Researcher: The target is a YchJ-like middle NTF2-like domain-containing protein from Gammaproteobacteria. The site spans helices, strands and loops, and the binder is a nanobody.

Target sequence: MTDSPCPCGSAKPLDQCCGLYLSGKTYPKTAESLMRSRYSAYVLGNLPYLRLTWHPDTRPELDMDDLNTQWTRLEIVRSKQGLKRSVVEFRAWFQDGDMERALHEISLFKLYKKRWVYVEPLAEWP

Starting nanobody: QVQLQESGGGLVQAGGSLRLSCAASGRDASLSIMGWFRQAPGKEREFVAAVNRDGVLPYYADSVKGRFTISRDNAKNTVFLQMNSLKPEDTAVYYCAGMFSEVISRRPRNYAYWGKGTQVTVSS

How do they meet?

Modeller: All the structures and outcomes here are computed, not measured. Numbering is sequential along each chain, without an antibody scheme. The binder's CDR1 loop lies against target Pro121, and CDR2 covers target Phe94 and Leu103. In CDR3, Glu102 reaches target Arg38, while Arg107 pairs with target Glu61 and Asp63.

Researcher: What happens on changing the binder's isoleucine 104 to serine, in CDR3?

Modeller: Ile104 only grazes target Asp66. The mutant scores far above the starting design and becomes the baseline. Serine makes just as little contact, but CDR2 shifts: Arg53 trades packing on target Ala123 for a salt bridge with target Glu105, Val56 meets target Leu103, and Leu57 meets target Thr69. Binder Asp54 loses its hydrogen bond to the target's His104 backbone. A smaller residue may let the loops settle better.

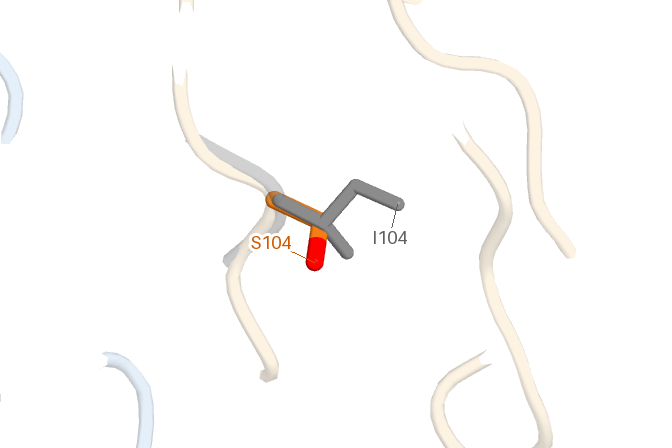
Isoleucine 104 to serine, with the old side chain gray and the new one orange; target residues, blue in close-ups, are too distant to appear here. These views use one predicted model apiece and draw its polar contacts as dashes; some don't hold up in repeat predictions, and the text doesn't count them.

Researcher: And serine 104 to asparagine?

Modeller: Ser104 has only marginal contact with target Asp66. The predicted loss is large, so serine stays. The mutant has no reliable modelled placement, leaving the cause uncertain, though a preference for a small side chain would fit.

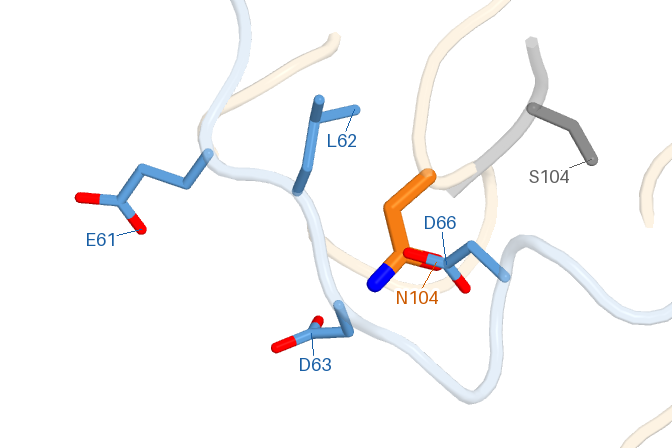
Serine 104 to asparagine, overlaid on the earlier pose beside target Glu61, Leu62, Asp63 and Asp66.

Researcher: What about glutamate 102 to aspartate?

Modeller: Glu102 forms a salt bridge with target Arg38, hydrogen-bonds to target Tyr42, and rests against that ring and target Trp54 and Tyr118. Its backbone also hydrogen-bonds to Tyr118. The change is predicted to be very harmful, and glutamate remains. Aspartate keeps the salt bridge and the bond to Tyr42, but loses the Tyr42 packing and the backbone bond, while CDR2 contacts rearrange. Being one carbon shorter, it probably cannot reach the arginine and fit the aromatic surroundings equally well.

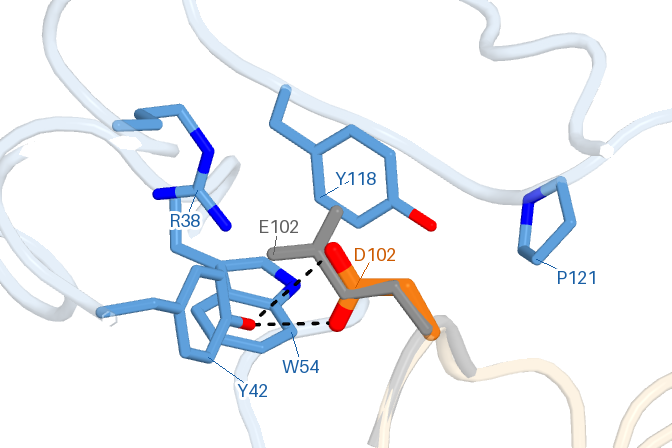
Glutamate 102 to aspartate, among target Arg38, Tyr42, Trp54, Tyr118 and Pro121.

Researcher: In CDR1, how does leucine 31 to alanine fare?

Modeller: Leu31 has no consistent contact with the target. There is a predicted gain, and Ala31 joins Ser104 in the baseline. Alanine nestles against target Pro121, Leu122 and Ala123, while binder Ser32 leaves Pro121. Binder Arg53 gives up its salt bridge with target Glu105 and bonds to the target's Leu122 backbone. A methyl group seems to fit where leucine cannot.

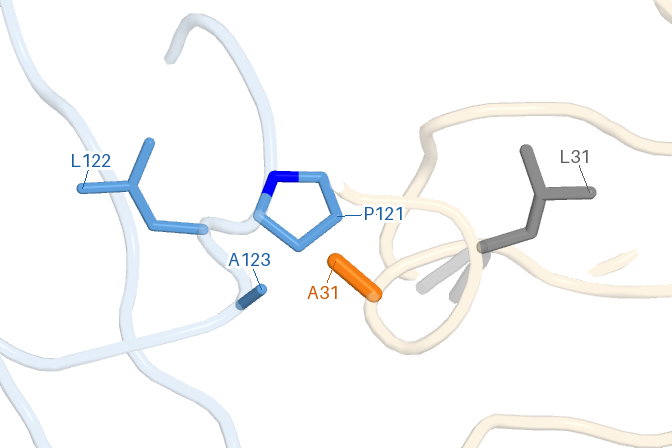
Leucine 31 to alanine, with the old binder overlaid on the new pose near target Pro121, Leu122 and Ala123.

Researcher: Back in CDR3, what does serine 105 to aspartate do?

Modeller: Binder Ser105 just brushes target Asp66. The change is predicted to destabilize the complex greatly and is dropped. No dependable pose emerges, but a negative charge could be repelled by this acidic stretch of the target.

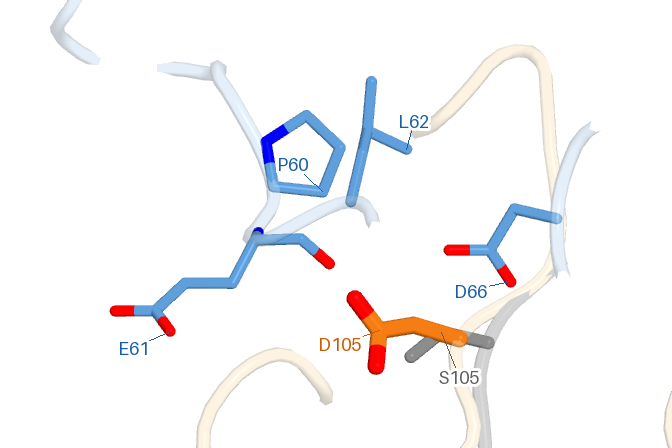
Serine 105 to aspartate, with target Pro60, Glu61, Leu62 and Asp66.

Researcher: And serine 105 to threonine?

Modeller: From the same light contact with target Asp66, this mutant scores far below the baseline, so serine stays. Its placement is also uncertain. Threonine is neutral, so charge cannot explain both results. Perhaps the loop has little room for anything larger than serine.

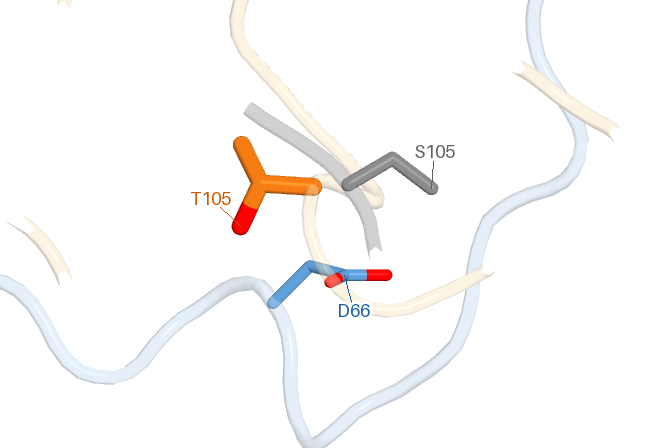
Serine 105 to threonine, beside target Asp66.

Researcher: In CDR2, what about valine 56 to glutamate?

Modeller: Val56 rests on target Phe94 and Leu103. The predicted effect is negative, and valine is kept. Glutamate still touches Phe94 and adds a salt bridge with target Arg101, but it approaches the like-charged target Asp96. Both it and binder Leu57 lose contact with Leu103. Repulsion and lost hydrophobic packing probably outweigh the new pairing.

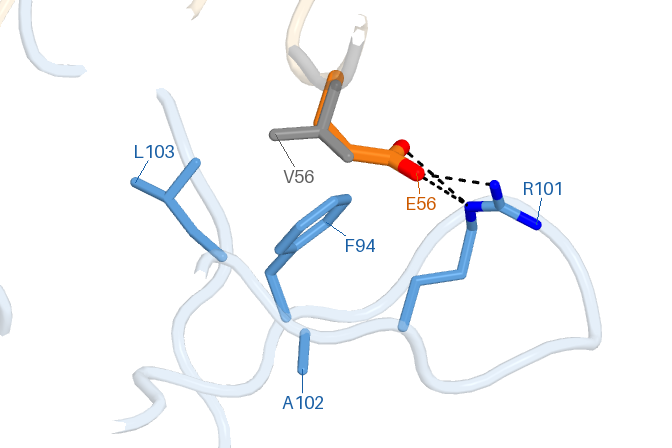
Valine 56 to glutamate, with target Phe94, Arg101, Ala102 and Leu103.

Researcher: How does alanine 31 to glutamine compare?

Modeller: Ala31 sits against target Pro121, Leu122 and Ala123. The change brings a large predicted loss, so alanine remains. Glutamine keeps Leu122 and Ala123 but loses Pro121. Binder Arg53 switches from the target's Leu122 backbone back to target Glu105, and binder Val56 leaves target Leu103. As with leucine, bulk here probably prevents a close approach.

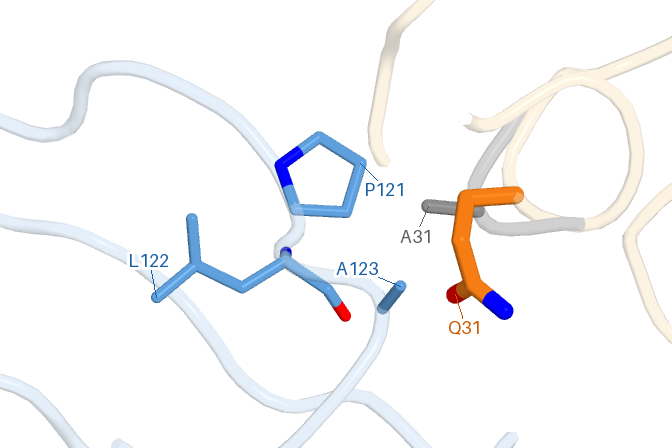
Alanine 31 to glutamine, beside target Pro121, Leu122 and Ala123.

Researcher: What follows from leucine 57 to glutamine?

Modeller: Leu57, in CDR2, lies across target Thr69, Phe94 and Leu103. The mutant scores far below the baseline and is set aside. Glutamine hydrogen-bonds to Thr69 and still touches Phe94, but neither it nor binder Val56 holds Leu103. The polar bond apparently does not repay the loss of hydrophobic cover.

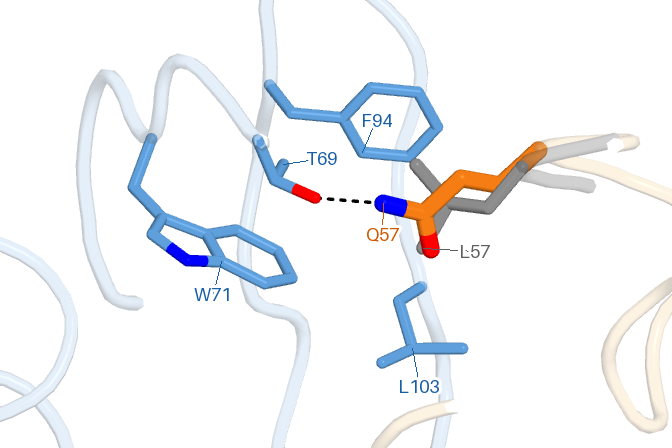
Leucine 57 to glutamine, with target Thr69, Trp71, Phe94 and Leu103.

Researcher: And leucine 57 to phenylalanine?

Modeller: This replaces the same leucine on target Thr69, Phe94 and Leu103. It is predicted to be very harmful, and leucine stays. There is no trustworthy pose to inspect. Hydrophobicity alone seems insufficient, and a rigid ring may be too bulky for the space.

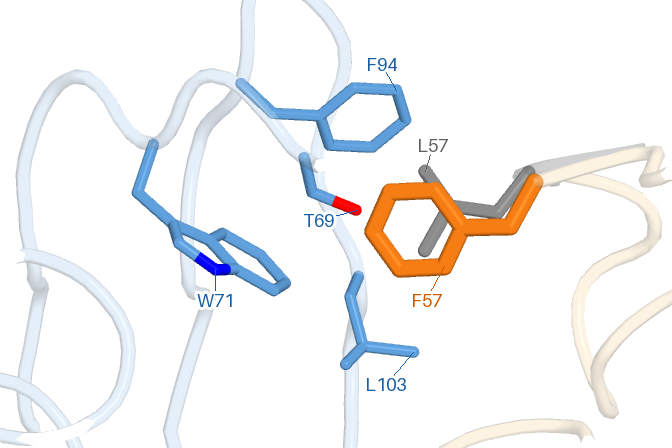
Leucine 57 to phenylalanine, with target Thr69, Trp71, Phe94 and Leu103.

Researcher: What about serine 32 to alanine, in CDR1?

Modeller: In the baseline, Ser32 makes no persistent target contact. The change is predicted to stabilize the complex and is carried forward with Ala31 and Ser104. Alanine has no lasting contact either, though binder Arg53 gains a hydrogen bond to the target's Ala123 backbone. The benefit may be indirect, through loop shape.

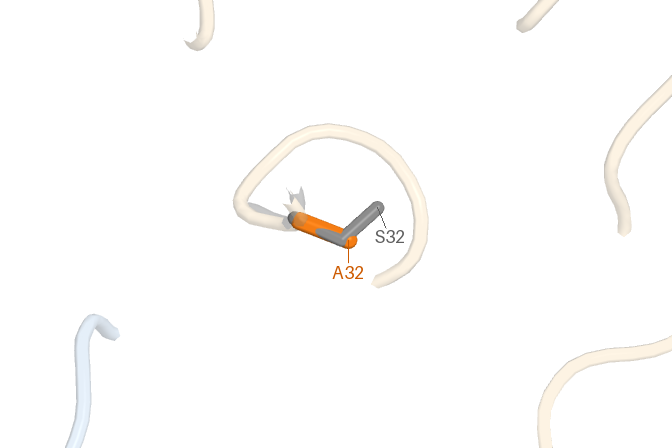
Serine 32 to alanine, with no target residue near enough to draw.

Researcher: How about methionine 99 to leucine, in CDR3?

Modeller: Met99 skims target Pro60. The predicted effect is about neutral, and the baseline keeps methionine. Leucine makes no regular target contact, suggesting that the glancing touch contributes little.

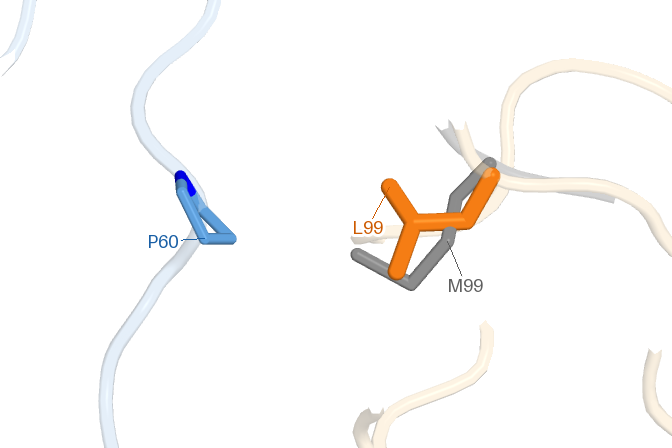
Methionine 99 to leucine, near target Pro60.

Researcher: What does aspartate 28 to isoleucine do?

Modeller: Asp28, in CDR1, touches target Ala123 and hydrogen-bonds to its backbone. The predicted effect is strongly negative, so aspartate is retained. Isoleucine loses that hold, and packing falls away between binder Ala31 and target Pro121, and between binder Val103 and target Trp54. Binder Arg27 gains a salt bridge with target Glu120, apparently without compensating. Aspartate probably anchors CDR1 through a bond that a hydrocarbon side chain cannot make.

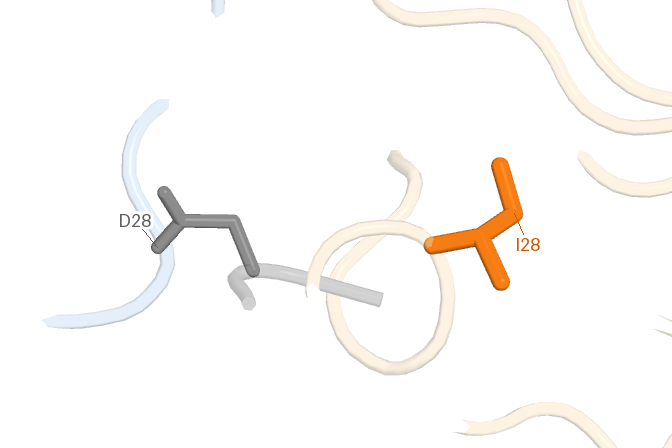
Aspartate 28 to isoleucine, with the old binder overlaid on the new pose and no target residue close enough to show.

Researcher: And serine 104 to isoleucine, on the present baseline?

Modeller: Ser104 still only grazes target Asp66. The mutant scores below the baseline, so serine stays. Isoleucine touches Asp66 just as lightly, but binder Val56 loses target Leu103 and binder Leu57 loses target Thr69. Those same contacts appear when serine is introduced, supporting an indirect influence on how CDR2 sits.

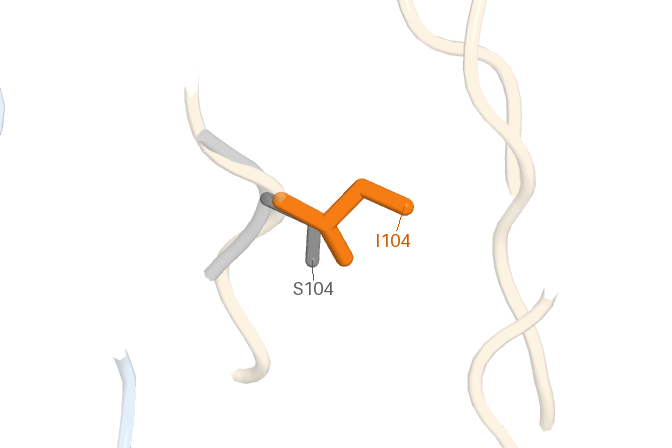
Serine 104 to isoleucine, with no target residue within drawing range.

Researcher: What about asparagine 110 to tyrosine?

Modeller: Asn110, in CDR3, lies against target Pro60 and Glu61 and hydrogen-bonds to the Glu61 backbone. The predicted loss is large, and asparagine is kept. The mutant cannot be placed with confidence. A large ring plausibly fails to reproduce the compact amide's bond.

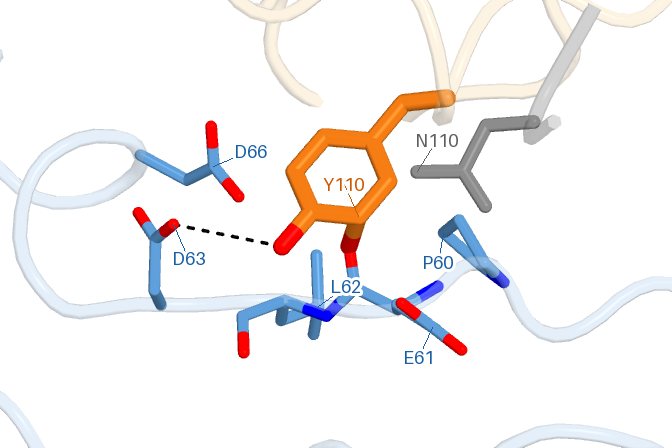
Asparagine 110 to tyrosine, with target Pro60, Glu61, Leu62, Asp63 and Asp66.

Researcher: Which design comes out best overall?

Modeller: The one combining leucine 31 to alanine, serine 32 to alanine and isoleucine 104 to serine. It scores far above the start, with a confidently predicted interface.

Its sequence: QVQLQESGGGLVQAGGSLRLSCAASGRDASAAIMGWFRQAPGKEREFVAAVNRDGVLPYYADSVKGRFTISRDNAKNTVFLQMNSLKPEDTAVYYCAGMFSEVSSRRPRNYAYWGKGTQVTVSS

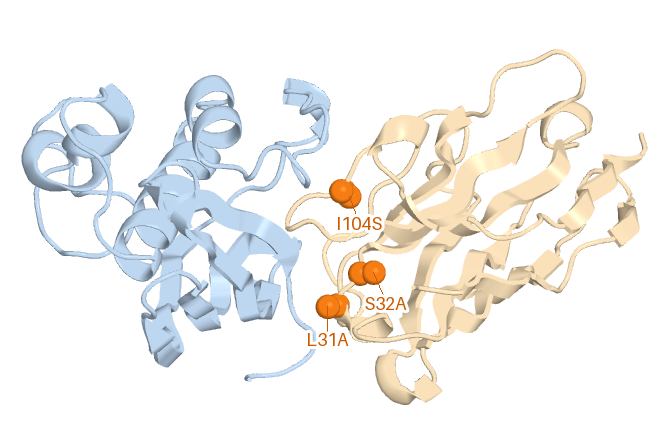
The final complex, with the target pale blue, the binder pale orange and the side chains that differ from the start as orange spheres.

Researcher: So what does this target want from a binder?

Modeller: In CDR3, the predictions favor glutamate at 102, long enough to reach target Arg38 among the aromatic rings, and asparagine at 110 against the target's Glu61 backbone. Binder Arg106, Arg107 and Arg109 complement the acidic patch of target Glu61, Asp63 and Asp66, although no mutant tests them.

In CDR2, they favor aliphatic Val56 and Leu57 over target Phe94 and Leu103, with the untested Arg53 bonding to the target's backbone. In CDR1, they favor Asp28 for its bond to target Ala123, and alanine at 31 and 32.

They disfavor extra bulk at binder positions 31, 104 and 105, where alanine or serine does best, as well as rings at 57 and 110. Trading hydrophobic packing at 56 or 57 for a salt bridge or hydrogen bond is also predicted to cost more than it gains.